The target is a bacterial response regulator.

Target sequence: MKKILIAEDDPMLADIYSRKFEIGGFEVILASTGLEAVNKARETKPDVILLDLVLPEIDGFEALKQIREDKNLDKTKIIISSNLSQEDERQRAEDLGANGFITKANFTPQEMIEKVQEALLDN

Starting nanobody, numbered sequentially along its chain: QVQLQESGGGLVQAGGSLRLSCAASGRTFSDLIMGWFRQAPGKEREFVTAISSGGSATNYADSVKGRFTISRDNAKNTAYLQMNSLKPEDTAVYYCAGTRFIGFKRASAIDYWGQGTQVTVSS

Every structure and every effect on binding described here is computed, not measured.

## Variant 1

Q: Is the nanobody with Ser52Gln and Ala109Ile predicted to bind less well than the starting design?

A: Yes, less well. The changes enlarge small side chains in CDR2 and CDR3, two of its binding loops. Neither design docks convincingly, so no contacts explain the difference. The starting design remains the baseline.

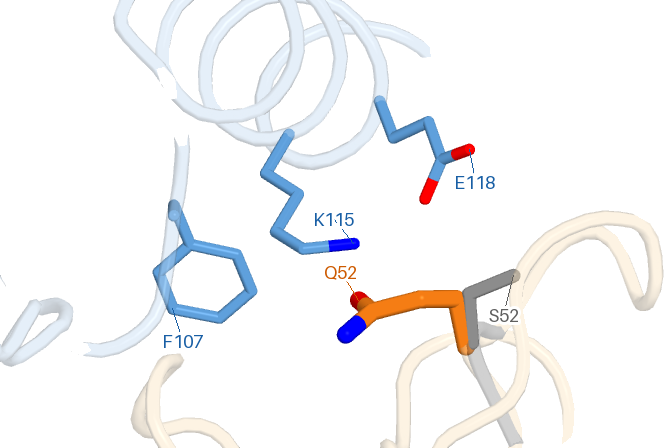
Ser52Gln near target Phe107, Lys115 and Glu118, with the old binder overlaid on the new pose, the old side chain gray, the new one orange and target residues blue. Dashes in these pictures mark polar contacts in a single prediction; the text counts only contacts that most of the models share.

## Variant 2

Q: Would Gly54Tyr, Asn59His and Arg100Tyr be worth keeping for predicted binding?

A: No, predicted binding declines. Adding aromatic rings to CDR2 and CDR3 leaves the placement uncertain and the cause unclear. The changes are dropped.

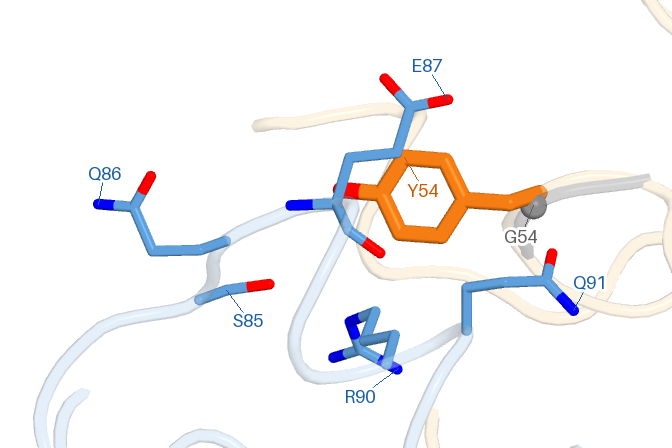
Gly54Tyr near target Ser85, Gln86, Glu87 and Arg90, with the old binder overlaid on the new pose.

## Variant 3

Q: In which direction, if any, do Ala57Leu and Gly103Ala move predicted binding?

A: Downward. Both add nonpolar bulk, in CDR2 and CDR3 respectively, but there is still no dependable interface to interpret. The baseline stands.

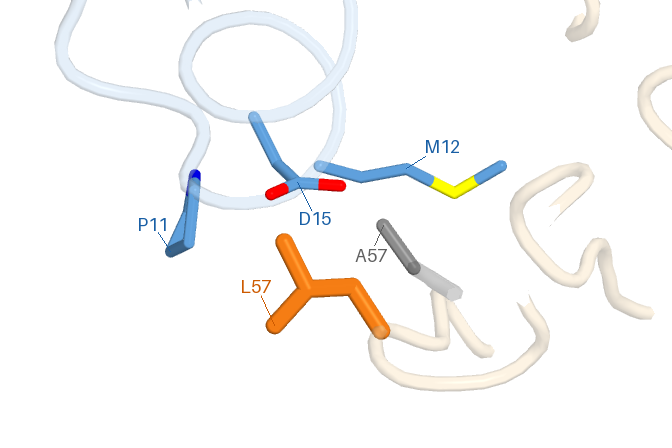
Ala57Leu with target Pro11, Met12 and Asp15.

## Variant 4

Q: Is the variant with Ser56Leu and Arg106Lys expected to bind less well than the baseline?

A: Yes. CDR2 gains a hydrophobic side chain and CDR3 trades one positive residue for another. Docking stays unresolved, leaving the decline unexplained, and neither change is kept.

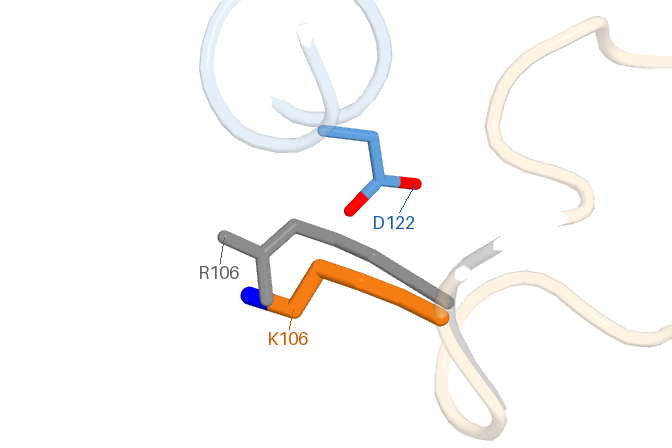
Arg106Lys near target Asp122, with the old binder overlaid on the new pose.

## Variant 5

Q: If Ser56Pro and Phe104Tyr were adopted, would predicted binding benefit?

A: Yes, it improves greatly, and a well-defined complex emerges. In the binder's CDR3, Tyr104 hydrogen-bonds to target Asp10 and rests against Met12 and Leu13 of a target helix. Tyrosine suits this mixed surface, with a ring for the nonpolar residues and a hydroxyl, which phenylalanine lacks, for the acid. Binder Pro56 only grazes target Asp15 and Arg19, though it may stiffen CDR2. Either change could contribute, and both enter the new baseline.

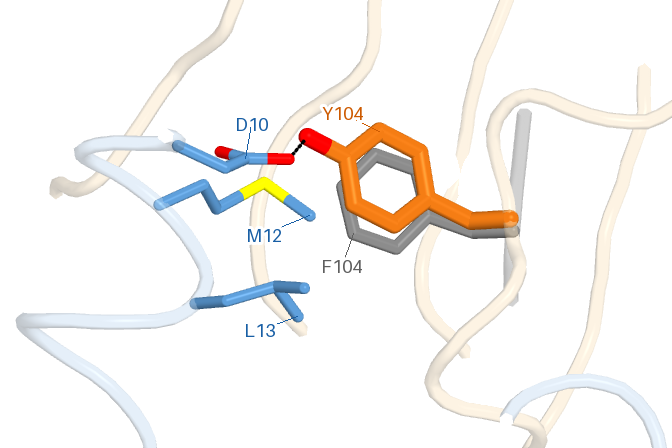
Phe104Tyr with target Asp10, Met12 and Leu13.

## Variant 6

Q: For Ile102Glu with Tyr104Trp, which way does computed binding move?

A: Steeply downward, and the defined pose is lost. Binder Ile102 normally nestles among target Leu13, Tyr17, Lys104, Phe107, Thr108 and Pro109, with a backbone hydrogen bond to Phe107. Burying glutamate's charge in this largely nonpolar pocket is probably costly. Tryptophan, meanwhile, is bulkier than tyrosine and lacks its hydroxyl for target Asp10. Both are discarded.

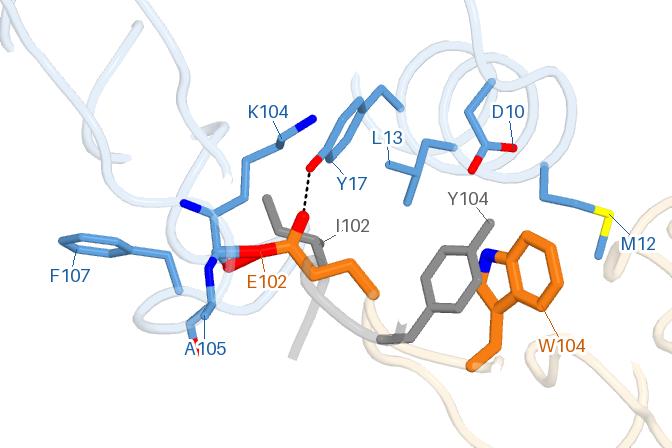
Ile102Glu and Tyr104Trp with target Asp10, Met12, Leu13, Tyr17 and Phe107.

## Variant 7

Q: Is the variant with Ala50Val and Ile102Leu predicted to bind less well than the baseline?

A: Yes, less well. Binder Leu102 keeps isoleucine's partners, reaches target Met112 and adds a backbone hydrogen bond to target Lys104. In CDR2, Val50 touches target Met12 as alanine does, but binder Ser52 loses target Ile16. The branched valine may disturb the fit against the helix enough to outweigh the new contacts. The baseline is unchanged.

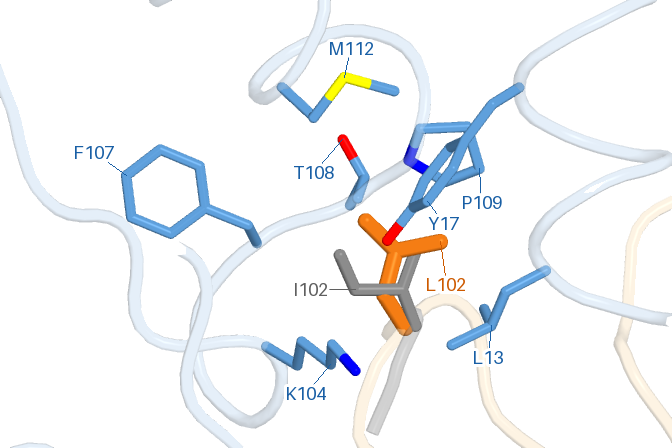
Ile102Leu with target Leu13, Tyr17, Lys104, Phe107 and Met112.

## Variant 8

Q: Would Arg100Ile and Phe101Tyr be worth adopting, going by predicted binding?

A: No, it declines. Binder Arg100 only brushes target Phe107, Thr108 and Pro109, whereas Ile100 sits against Thr108. Binder Tyr101 covers the same target loop as phenylalanine, from Ala105 to Thr108. These contacts do not account for the decline, and the pair is set aside.

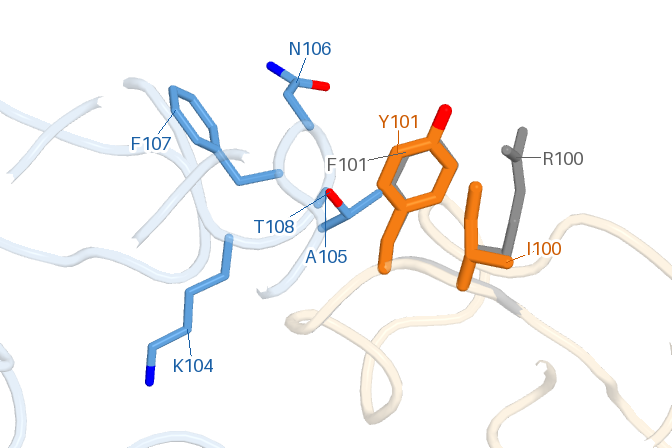
Phe101Tyr and Arg100Ile with target Lys104 through Thr108.

## Variant 9

Q: What direction does predicted binding take with Ile33Leu and Ser52Gly?

A: Neither; it stays about the same. In CDR1, Leu33 meets target Met12 just as isoleucine does. Binder Gly52 gives up serine's packing against target Met12 and Ile16, retaining only a faint touch on Met12. That packing seems to matter little, unless leucine compensates. The baseline stays.

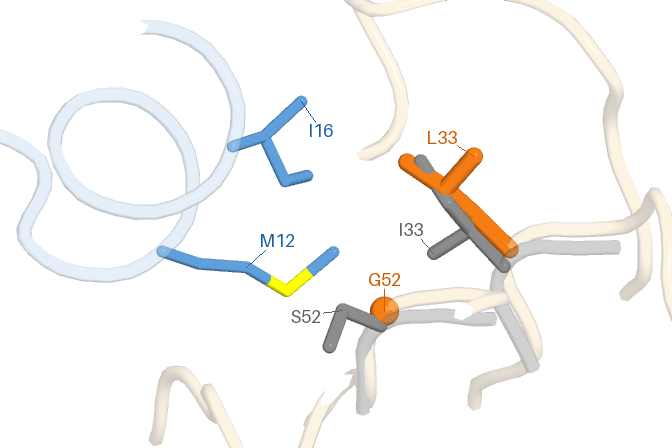
Ile33Leu and Ser52Gly with target Met12 and Ile16.

## Variant 10

Q: Is the variant with Gly103Tyr and Tyr104His expected to bind less well than the baseline?

A: Yes, far less well, with no reliable pose. Binder Gly103 normally bonds backbone to backbone with target Lys104, a close approach that may leave little room for a ring. Histidine is shorter and more polar than tyrosine, and may fail to span target Asp10, Met12 and Leu13. Neither is retained.

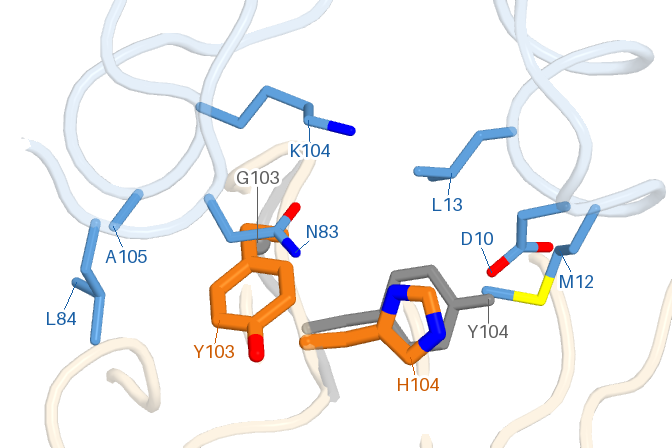
Tyr104His and Gly103Tyr with target Asp10, Met12, Leu13 and Lys104.

## Variant 11

Q: If Thr58Ser and Ile102Leu were adopted, would they help predicted binding?

A: Yes, it improves. Binder Leu102 again adds target Met112 to its partners and forms backbone hydrogen bonds with both target Lys104 and Phe107. Leucine branches farther from the backbone than isoleucine, which may let it settle deeper. In CDR2, Ser58 skims target Pro11 and Met12 as threonine does. The comparison casts suspicion on Val50 in variant 7, though leucine is not tested alone. Both changes join the baseline.

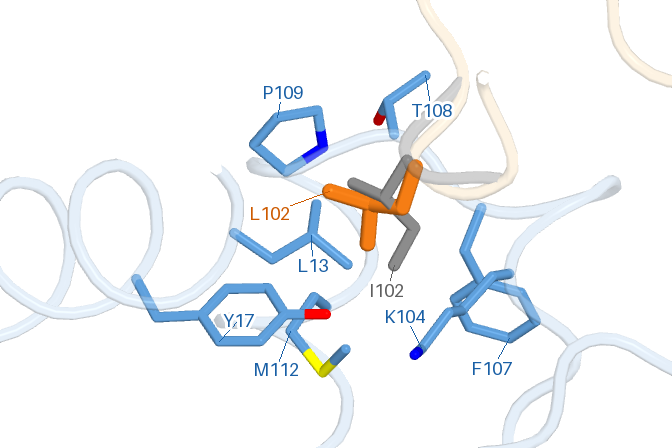
Ile102Leu with target Leu13, Tyr17, Lys104, Phe107 and Met112.

## Variant 12

Q: For Gly55Asn, Phe101Tyr and Arg106Leu together, which way does predicted binding go?

A: Upward. Binder Asn55 leans on target Arg19, where glycine makes no lasting contact. Binder Leu106 packs against target Asn83 and Leu84, which arginine hardly reaches, and leucine is a natural partner for another leucine. Binder Tyr101 keeps phenylalanine's contacts with target Ala105 through Thr108. The added packing plausibly explains the gain, but no change is isolated. All three pass into the baseline.

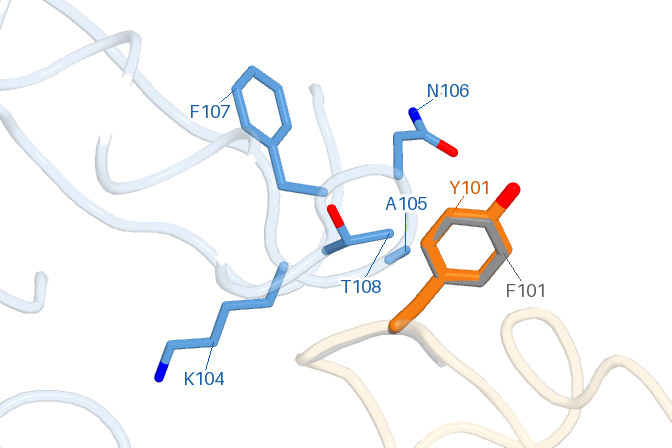
Phe101Tyr with target Lys104 through Thr108.

## Variant 13

Q: Is the variant with Ile51Trp and Gly103Leu predicted to bind less well than the baseline?

A: Yes, much less well, and its placement becomes uncertain. Binder Ile51 has only marginal contact with target Met12, so tryptophan may mainly upset CDR2's own packing. Leucine may crowd the backbone bond between binder Gly103 and target Lys104. Both are dropped.

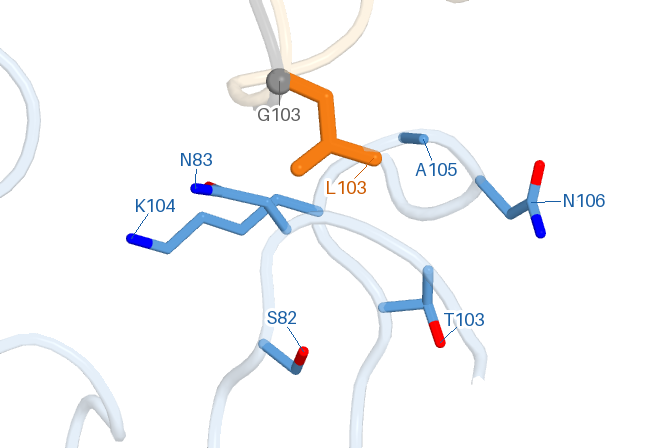
Gly103Leu near target Asn83, Lys104 and Ala105, overlaid on the baseline pose.

## Variant 14

Q: Would Tyr104Phe and Leu106Ser be worth keeping for computed binding?

A: No, it declines sharply. Binder Phe104 still lies against target Met12 and Leu13 but loses both the hydrogen bond and the packing with Asp10. Binder Ser106 no longer holds target Asn83 and Leu84. A new contact between binder Asn59 and target Met12 apparently cannot offset these losses. The baseline stands.

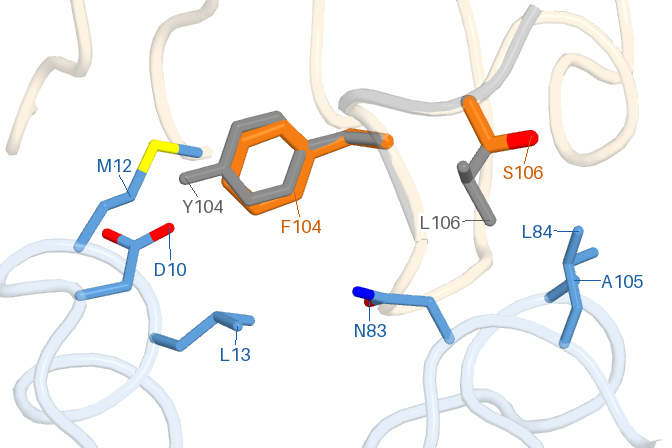
Tyr104Phe and Leu106Ser with target Asp10, Met12, Leu13, Asn83 and Leu84.

## Variant 15

Q: In which direction do Ser52Lys and Tyr104Phe shift predicted binding?

A: Far downward, leaving no trustworthy pose. The hydroxyl that bonds to target Asp10 is again removed, and a long, charged lysine replaces the small serine beside nonpolar target Met12 and Ile16. Since variant 14 still docks with phenylalanine, the lysine may add harm of its own. Neither change is kept.

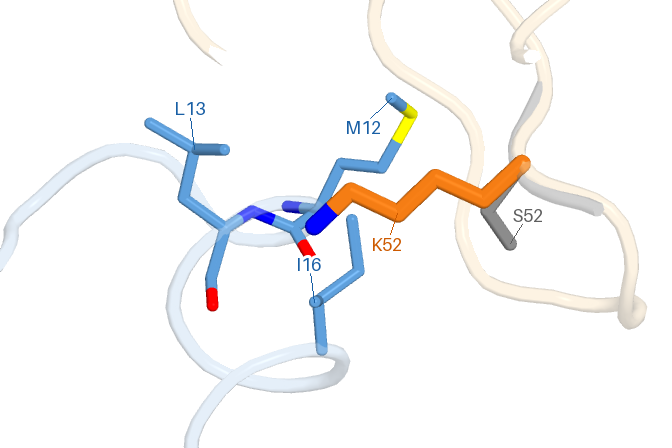
Ser52Lys near target Met12, Leu13 and Ile16, overlaid on the baseline pose.

## Variant 16

Q: Is the variant with Leu102Val and Gly103Gln expected to bind less well than the baseline?

A: Yes, far less well. The shorter binder Val102 retains target Leu13, Lys104 and Pro109 but loses Tyr17, Phe107, Thr108, Met112 and both backbone hydrogen bonds. Binder Gln103 touches target Lys104 and Ala105 but lacks glycine's backbone bond.

The losses spread along CDR3: binder Tyr101 parts from target Ala105, binder Leu106 from target Asn83, and the salt bridge from binder Lys105 to target Asp10 breaks. The loop seems to be unseated, and the pair is discarded.

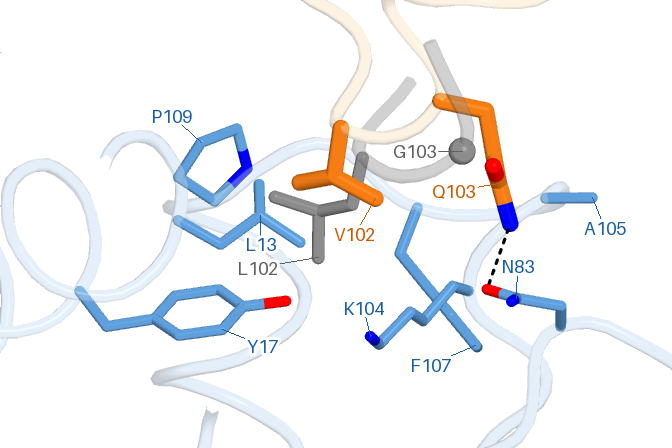
Leu102Val and Gly103Gln with target Leu13, Tyr17, Lys104, Ala105 and Phe107.

## Variant 17

Q: If Ser52His and Tyr101Val were adopted, would predicted binding gain?

A: No, it drops greatly. Binder Val101 keeps target Ala105 and Phe107 but loses Asn106 and Thr108, suggesting that a broad ring covers this loop better. Binder His52 holds target Ile16 but lets go of Met12. The baseline remains.

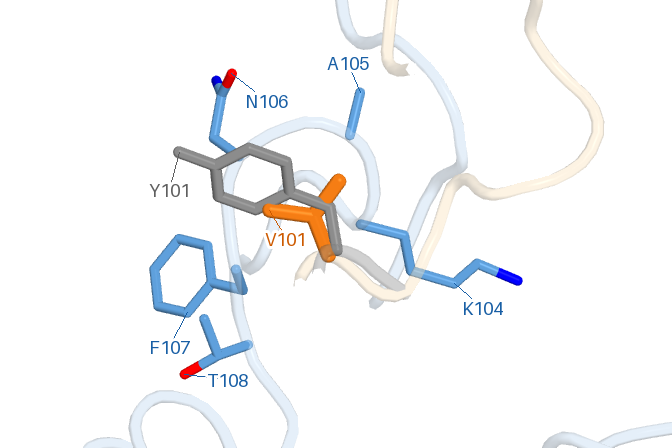
Tyr101Val with target Lys104 through Thr108.

## Variant 18

Q: For Ile51Phe, Leu102Ile and Gly103Arg, what is the direction of any change in predicted binding?

A: Sharply downward, with no settled pose. Earlier designs dock with isoleucine at binder position 102, so the other changes are likelier causes. Arginine may obstruct the backbone pairing with target Lys104 and brings like charges close, while phenylalanine may strain CDR2. None is adopted.

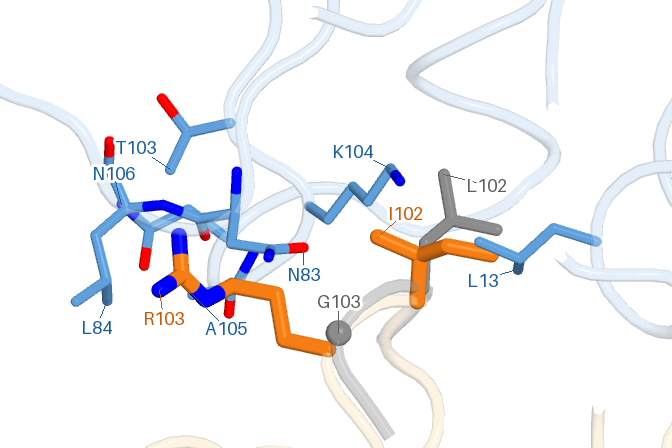
Leu102Ile and Gly103Arg near target Leu13, Asn83 and Lys104, overlaid on the baseline pose.

## What the predictions favor

Variant 12 is the best design overall, predicted to bind far better than the start. It carries Gly55Asn, Ser56Pro, Thr58Ser, Phe101Tyr, Ile102Leu, Phe104Tyr and Arg106Leu.

Final sequence: QVQLQESGGGLVQAGGSLRLSCAASGRTFSDLIMGWFRQAPGKEREFVTAISSGNPASNYADSVKGRFTISRDNAKNTAYLQMNSLKPEDTAVYYCAGTRYLGYKLASAIDYWGQGTQVTVSS

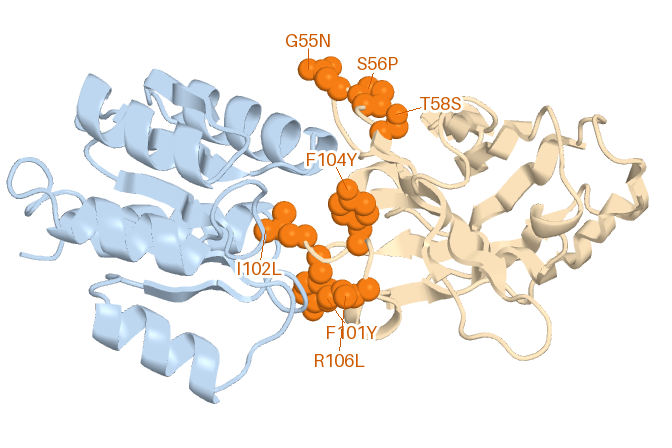
The final complex, with the target pale blue, the binder pale orange and side chains that differ from the start as orange spheres.

The predictions favor an interface led by CDR3. They point to an aromatic ring at binder position 101 across target Ala105 through Thr108, and leucine at 102 in the pocket lined by target Leu13, Tyr17, Phe107, Pro109 and Met112. Glycine at binder position 103 continues the backbone pairing with target Lys104, and leucine at 106 covers target Asn83 and Leu84.

Target Asp10 appears to want polar partners, receiving hydrogen bonds from binder Tyr104 and Asn59 and a salt bridge from binder Lys105. The neighboring helix takes modest side chains: binder Ile33, Ala50, Ser52 and Ala57 surround target Met12, and binder Asn55 meets target Arg19.

Because the changes always come in groups, the cautions are inferences. In the binder, the predictions argue against charge or a shorter side chain at 102, any side chain at 103, losing the ring at 101, replacing tyrosine at 104, and extra bulk at 50 through 52.